# Stepwise changes to a minibinder for a plant YTH domain

The target was the YTH domain of the 30-kDa cleavage and polyadenylation specificity factor 30 from Arabidopsis thaliana.

Target sequence: NRYFVVKSNNRENFELSVQQGVWATQRSNEAKLNEAFDSVENVILIFSVNRTRHFQGCAKMTSRIGGYIGGGNWKHEHGTAQYGRNFSVKWLKLCELSFHKTRNLRNPYNENLPVKISRDCQELEPSVGEQLASLL

Starting binder sequence: GPEIERRLLELKKDVAAFAFRTMPKQDAQDLHNILFEDSPEPDEILEVLQVVKRKSKEEDKPQWQEFINRIKEIIKMVKASQ

Folding the sequences together gives this model.
């Protein structure tokens, strides 16, 4: 498995993703998610809604990014980058996991910083990703 | 308290401004989001700034060190208030 932290600009987009089974990231992140999708059976996206100080769950990426997939109609937050193309996801877990409960998990792929300190689409070292997913 | 919060906000603003002048736009935006959207603890801000300094151009390291010194002072103030 490969694991990525995904940041949602708002709760509305997170909820839309759960309802419709789609997501979209910035175009700059698309290539690395596609590379991961091509390389392993399971790409797991661990979601945090900005400003909540919680992780809200995880979804499996179920399509490559690049085709047309409808839905999404994402709410755009002022000052943020435009969304790329939709891709399909299957939601696996829904929760509200406090960042405090993850304080001892550090990501070697991000200079050994705590997992709560992650940019959008930050890859987690697989054992750390598995541990974070198990807390959800 | 109010003085700690004021100093922390000023530090975050100064860091963001310097980052946008000296780093690629996306990297500066990511740092801004870390500092302002997820409300990291002062100790965590210190760790982030140490990483940024380590990866920065040599000519920028003195300024990053100044930011590090400022967050260390804030950390001392937090400990003194407990």
């Amino acid at each position: 498995n490969r694991y990525f932290v995904v940041k949602s600009n708002n709760r509305e987009n997170f909820e839309l993703s759960v309802q419709q089974g789609v997501w979209a990231t910035q175009r700059s992140n698309e290539a690395k998610l596609n590379e991961a999708f091509d390389s392993v059976e399971n790409v797991i996206l661990i979601f945090s809604v900005n400003r909540t100080r919680h992780f809200q769950g995880c979804a499996k990426m179920t399509s490559r990014i690049g085709g047309y997939i409808g839905g999404g109609n994402w709410k755009h937050e002022h000052g943020t980058a435009q969304y790329g193309r939709n891709f399909s996801v299957k939601w696996l877990k829904l929760c509200e996991l406090s960042f405090h409960k993850t304080r001892n998990l550090r990501n070697p792929y991000n200079e050994n910083l705590p997992v709560k300190i992650s940019r959008d689409c930050q890859e987690l070292e697989p054992s750390v990703g598995e541990q974070l997913a198990s807390l959800l | 308290g109010p003085e700690i919060e004021r100093r922390l906000l000023e530090l975050k603003k100064d860091v963001a401004a310097f980052a946008f002048r000296t780093m690629p736009k996306q990297d500066a935006q990511d740092l801004h989001n870390i500092l302002f959207e997820d409300s990291p603890e002062p100790d965590e801000i210190l760790e982030v700034l140490q990483v940024v300094k380590r990866k920065s151009k040599e000519e920028d390291k003195p300024q990053w060190q100044e930011f590090i010194n400022r967050i260390k002072e804030i950390i001392k103030m937090v400990k003194a208030s407990q």

Every structure and every effect on binding described here was predicted by computation rather than measured.

## Round 1

The binder's first replacements, E to Y at position 37 and V to Y at position 48, ranked slightly better than the start, making this design the parent. On helix 2, Y37 gave up the glutamate's contacts with target N50 but still hydrogen-bonded to target R51. On helix 3, Y48 rested against target I117, which the smaller valine had only grazed. Either tyrosine could have supplied the gain.

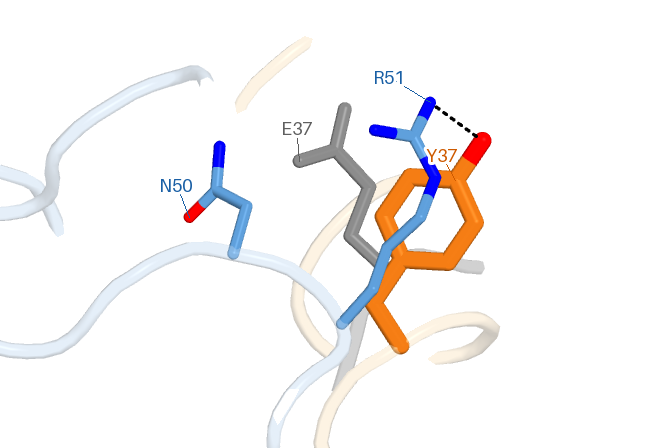
E to Y at position 37, with the old side chain gray, the new one orange, and target N50 and R51 blue. The close-ups each come from a single predicted structure, whose polar contacts are dashed; the text goes by what most predictions agree on, which may be fewer bonds.

## Round 2

With K to T at position 25 and Y to K at position 37, the design scored about level with the parent, which was kept. Position 25 lost only a glancing contact with target G79. K37 brought a positive charge near target R51, but bonded to it backbone to backbone and touched target N50, perhaps offsetting the repulsion.

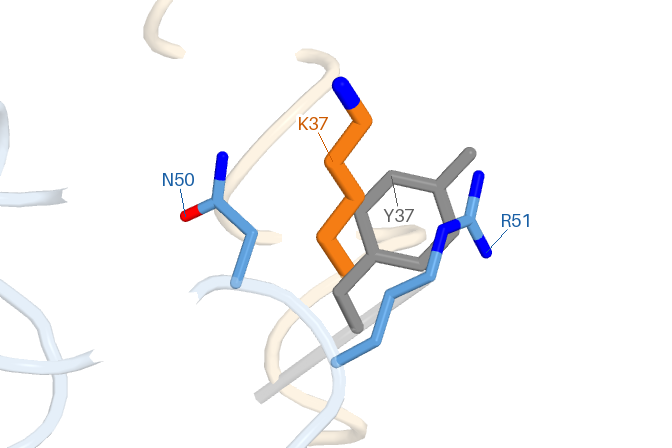
Y to K at position 37, beside target N50 and R51.

## Round 3

Y to M at position 48 and V to R at position 51 scored far below the parent and were dropped. M48 lay against target L113 and I117. R51 formed a salt bridge with target E111 but lost the valine's contact with target L113, suggesting that a new charge pair was a poor substitute for nonpolar packing here.

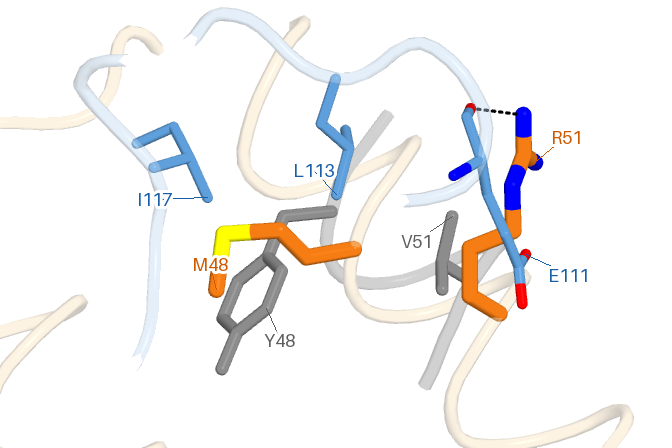
V to R at position 51 and Y to M at position 48, with target E111, L113 and I117.

## Round 4

This round combined Q to H at position 26, E to W at position 44 and E to Y at position 47. The predicted effect was strongly negative, and the parent stayed. The two helix 3 glutamates had formed salt bridges with target K116 and R106, which neutral rings cannot do. The variant could not be placed reliably, so its own contacts were uncertain.

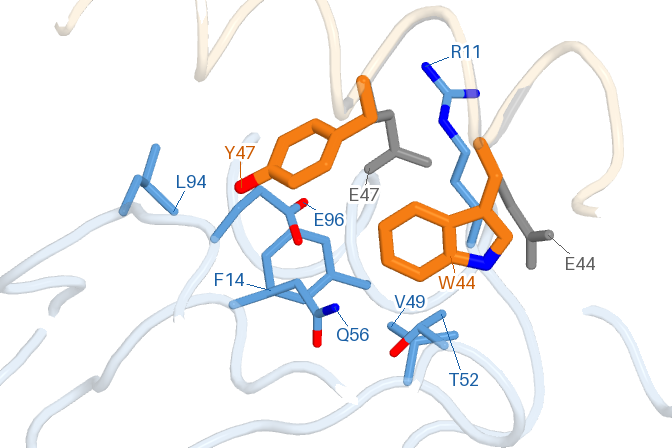
E to W at position 44 and E to Y at position 47, with the parent overlaid on the new pose near target R11, F14 and Q56.

## Round 5

Q to H at position 26 and E to Y at position 47, now with Y to E at position 37, again ranked far worse and were discarded. No dependable binding geometry emerged, even with binder E44 intact. Since E37 had worked in the starting design, suspicion fell on the lost pairing with target R106, or on changing binder Q26, which had touched the target's own Q26.

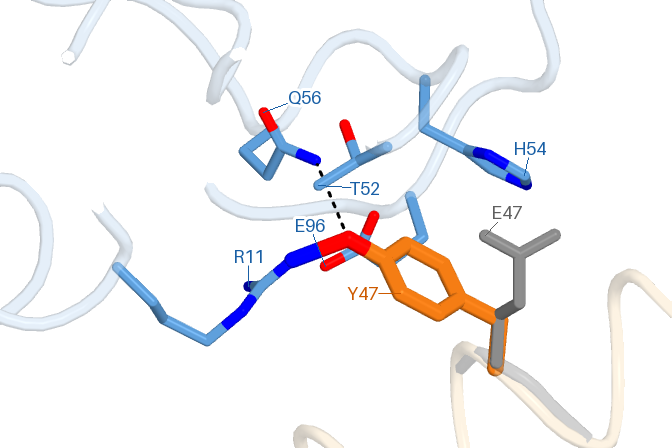
E to Y at position 47, with the parent overlaid on the new pose near target R11, T52 and H54.

## Round 6

A design with Y to N at position 37, D to Y at position 38 and V to I at position 51 was predicted to bind more tightly and became the parent. N37 nestled against target N50 and hydrogen-bonded to target R51, including backbone to backbone. In the following loop, Y38 traded the aspartate's salt bridge with target K7 and contact with target F99 for packing against target K7 and S118. I51 kept the valine's partners, target E111 and L113.

Added nonpolar surface may have outweighed the lost charge pairs, which included binder D27 with target R119, but no single replacement could be credited.

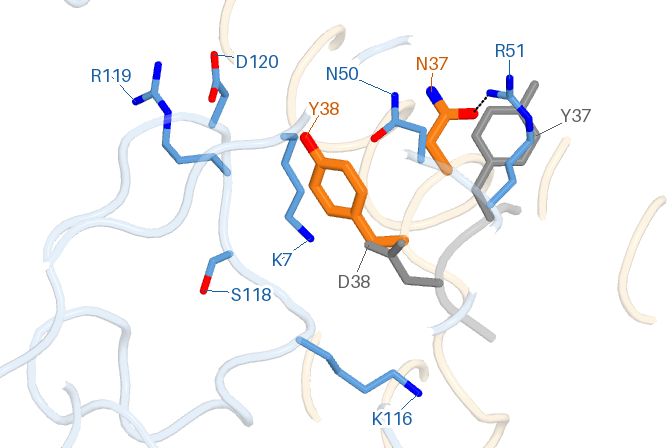
D to Y at position 38 and Y to N at position 37, among target K7, N50, R51 and S118.

## Round 7

Next came L to E at position 9, A to V at position 16 and Y to V at position 48. The result scored above the parent and took its place. By this stage Y48 only brushed target L113, whereas the compact valine sat against it. Positions 9 and 16, on helix 1, made no lasting contact with the target, so any contribution from them was presumably indirect.

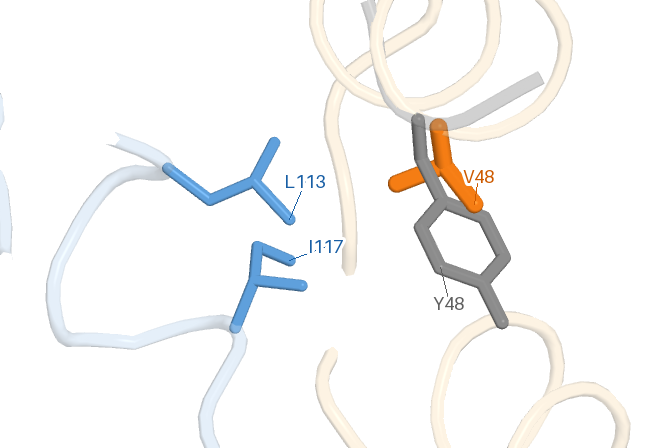
Y to V at position 48, with target L113 and I117.

## Round 8

S to E at position 39 with I to Y at position 51 was far inferior by the score and was not kept. In the loop, E39 gained a salt bridge with target R53. However, target L113 lost contact with both position 51 and binder V48. The tyrosine may have been too bulky to let helix 3 settle there.

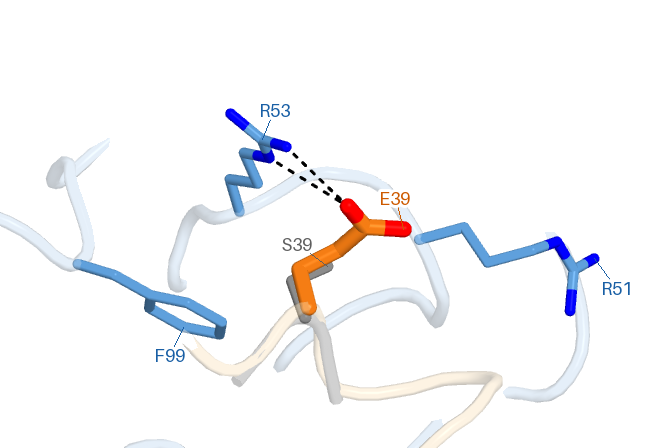
S to E at position 39, near target R51, R53 and F99.

## Round 9

S to Q at position 39 and E to K at position 44 gave much weaker predicted binding, leaving the parent unchanged. E44 had touched target P114 and paired with target K116, which a lysine would be expected to repel. That explanation remained tentative because the variant had no trustworthy placement.

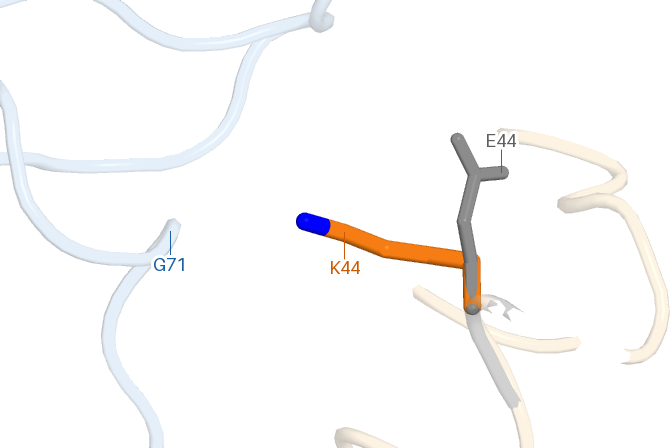
E to K at position 44, with the parent overlaid on the new pose near target G71.

## Round 10

Together, N to E at position 37 and E to Q at positions 41 and 47 ranked far worse and were set aside. E37 gained a salt bridge with target R51, but Q41 lost one with target R53, and Q47 held target R106 by a hydrogen bond in place of a charge pair. Neutralizing those two acids probably cost more than the new acid returned.

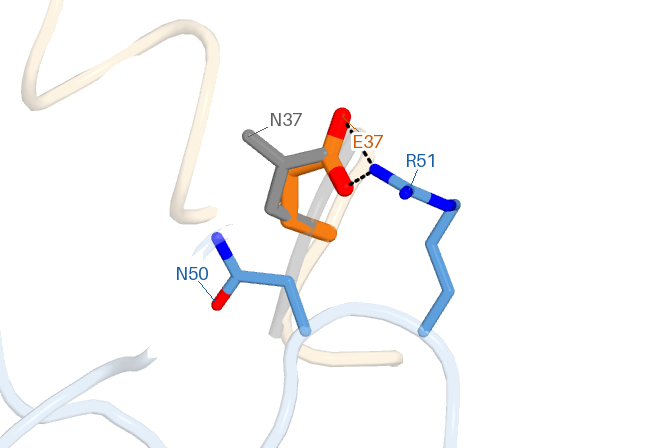
N to E at position 37, with target N50 and R51.

## Round 11

The replacements were N to H at position 37, Y to D at position 38 and K to H at position 55. They scored far below the parent, which remained. H37 lost target N50 and the backbone pairing with target R51. D38 regained its salt bridge with target K7 but left target S118 and R119, while H55 reduced a salt bridge with target E111 to a hydrogen bond. Any of these losses could have mattered.

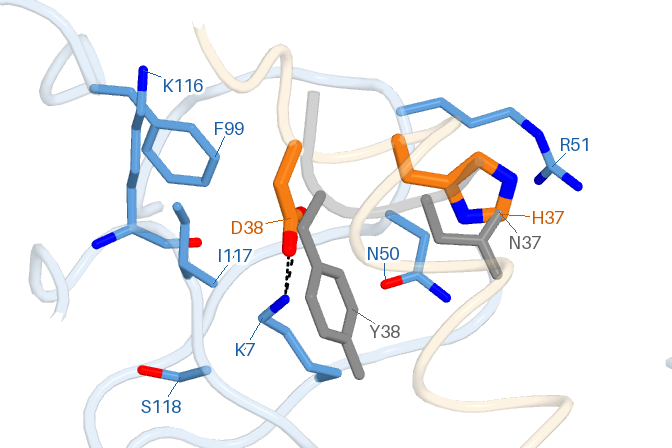
Y to D at position 38 and N to H at position 37, among target K7, N50, R51 and F99.

## Round 12

For D to Y at position 30, N to Y at position 37 and Y to D at position 38, the predicted effect was negative, and none was retained. On helix 2, Y30 leaned on target S118 and R119 but lost the salt bridge with the arginine. Y37 touched target R51 without the asparagine's hydrogen bonds, and D38 contacted only target F99. The new packing apparently did not repay these losses.

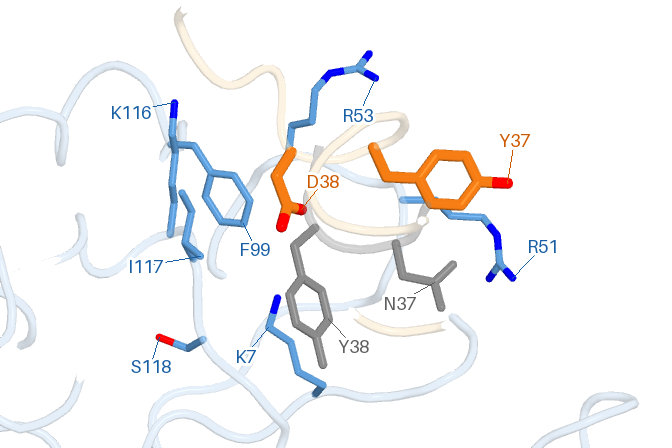
Y to D at position 38 and N to Y at position 37, with target K7, R51, F99 and S118.

## Round 13

E to W at position 44 and I to E at position 51 ranked far worse, so the parent stood. The binding arrangement was too uncertain to interpret. Judging from the parent, tryptophan removed the charge partner of target K116, while glutamate put an acid beside target E111 and the nonpolar L113.

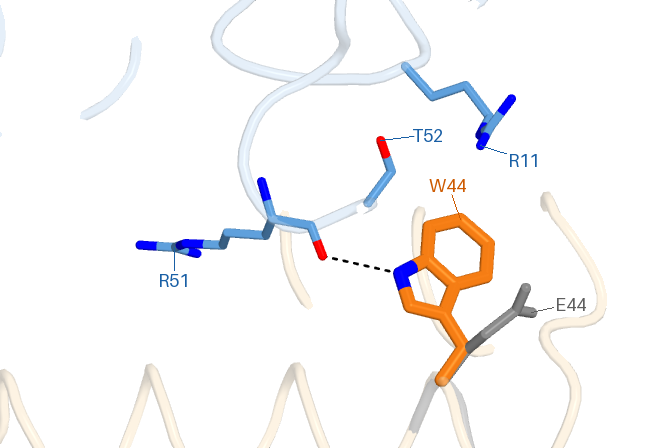
E to W at position 44, with the parent overlaid on the new pose near target R11, R51 and T52.

## Round 14

L to I at position 31 and S to D at position 39 left the ranking essentially unchanged and were not adopted. Neither residue at position 31 consistently met the target. D39 kept the backbone hydrogen bond to target K116 and added a salt bridge with target R53. Such pairs often yield little, because charges must shed water to meet.

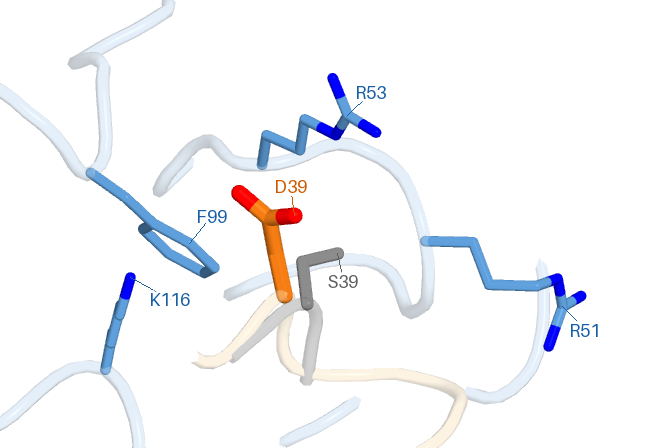
S to D at position 39, with target R51, R53, F99 and K116.

## Round 15

Combining H to Y at position 32, Y to Q at position 38 and S to D at position 39 was greatly inferior by the score, and the parent held. Position 32 stayed off the interface. Q38 reached target I117 and the backbone of target S118 but lost the ring's packing, and binder N37 lost its hydrogen bonds to target R51. As D39 had just been tolerated, position 38 was the likeliest cause.

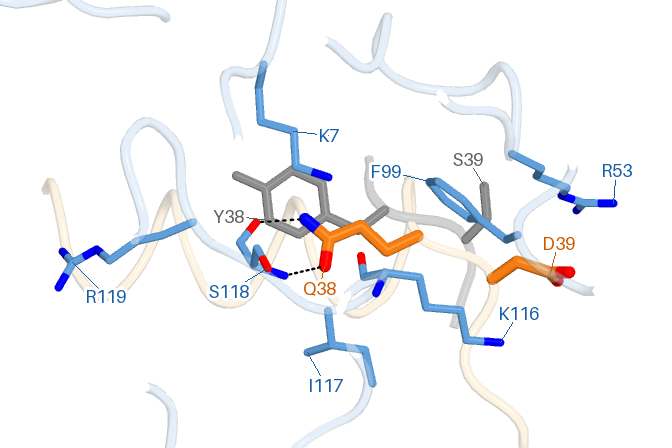
Y to Q at position 38 and S to D at position 39, among target K7, R53, I117 and S118.

## Round 16

With D to E at position 14, F to K at position 20 and Y to R at position 38, the binder was predicted to bind far more weakly and was rejected. R38 hydrogen-bonded to target N50 and the backbone of target S118, but its charge lay close to target K7, suggesting repulsion. The helix 1 replacements had no persistent target contacts, although losing phenylalanine might have disturbed the binder's fold.

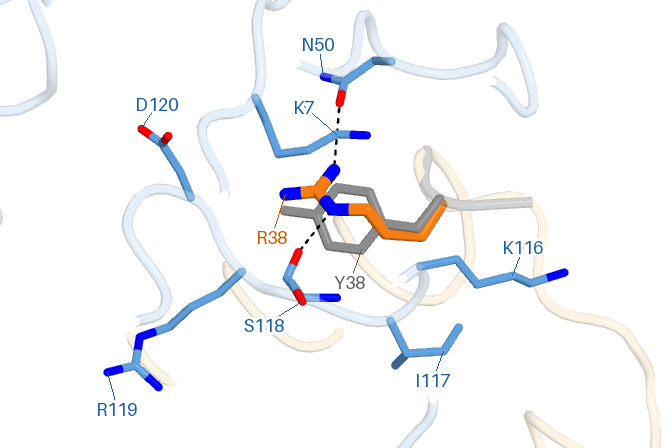
Y to R at position 38, near target K7, N50 and S118.

## Round 17

Q to K at positions 26 and 63, plus S to D at position 39, scored on a par with the parent and did not displace it. K26 merely skimmed target S28, and K63, on helix 4, found no regular target partner. D39 again paired with target R53 without a net gain, while binder Y38 lost touch with target R119.

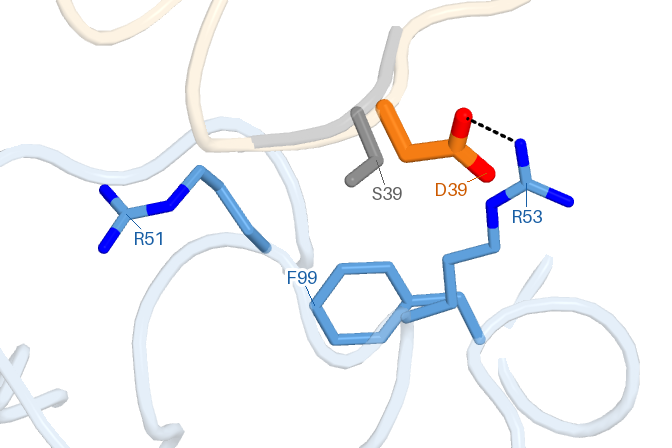
S to D at position 39, beside target R51, R53 and F99.

## Round 18

The predicted effect of E to L at position 9, N to D at position 37 and Y to N at position 38 was roughly neutral, and the parent was retained. Position 9 remained outside the interface. D37 preserved the backbone pairing with target R51, adding a salt bridge to it and a hydrogen bond to target N50. N38 hydrogen-bonded to target K7 and the backbones of target K116 and S118. This polar network may have compensated for the missing ring.

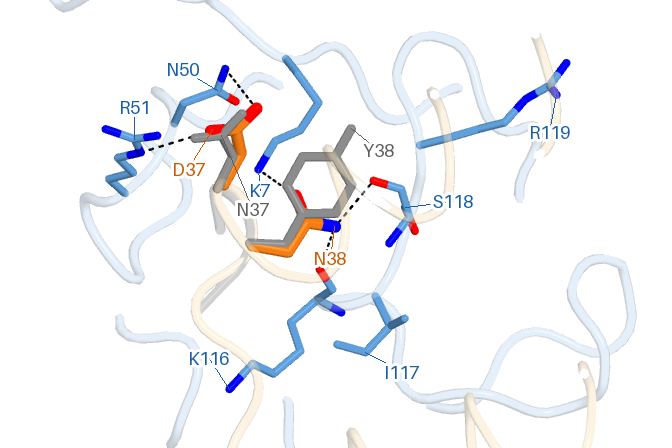
Y to N at position 38 and N to D at position 37, among target K7, N50, R51, K116 and S118.

## The resulting design

The best design was the parent established in round 7, which ranked far better than the start and had a confidently predicted interface. Its net replacements were L to E at position 9, A to V at position 16, E to N at position 37, D to Y at position 38 and V to I at position 51.

Final binder sequence: GPEIERRLEELKKDVVAFAFRTMPKQDAQDLHNILFNYSPEPDEILEVLQIVKRKSKEEDKPQWQEFINRIKEIIKMVKASQ

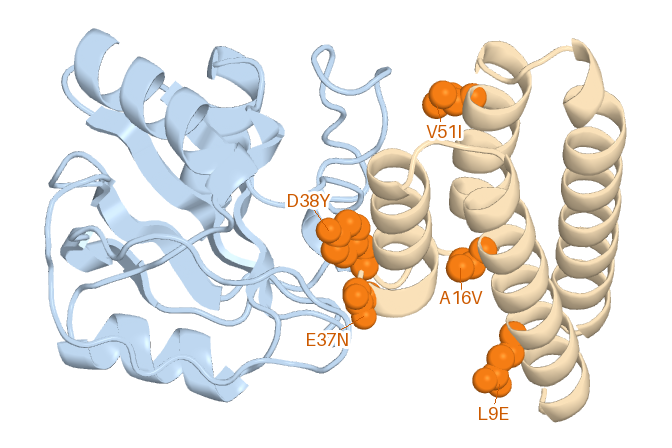
The whole final complex, with the target pale blue, the binder pale orange and side chains that differ from the start as orange spheres.

## What this target wanted from a binder

The predictions favored acids facing the target's basic residues: binder D30, E41, E44 and E47 paired with target R119, R53, K116 and R106, respectively. Binder R54 and K55 complemented target E111. Compact, branched side chains suited the nonpolar surface, with binder I34 on target I117 and binder V48 and I51 on target L113.

At binder positions 37 and 38, the predictions favored asparagine bonded to the backbone of target R51, followed by tyrosine against target K7, S118 and R119. Aspartate followed by asparagine did about as well. Serine or aspartate served at binder position 39, with a backbone hydrogen bond to target K116.

The predictions argued against removing the interface acids, especially binder E44 and E47, placing charged or aromatic residues at position 51, or bringing a positive charge toward target K7. Because replacements came in groups, these warnings were inferences. An extra salt bridge repeatedly failed to rescue a design that had given up existing packing or charge pairs.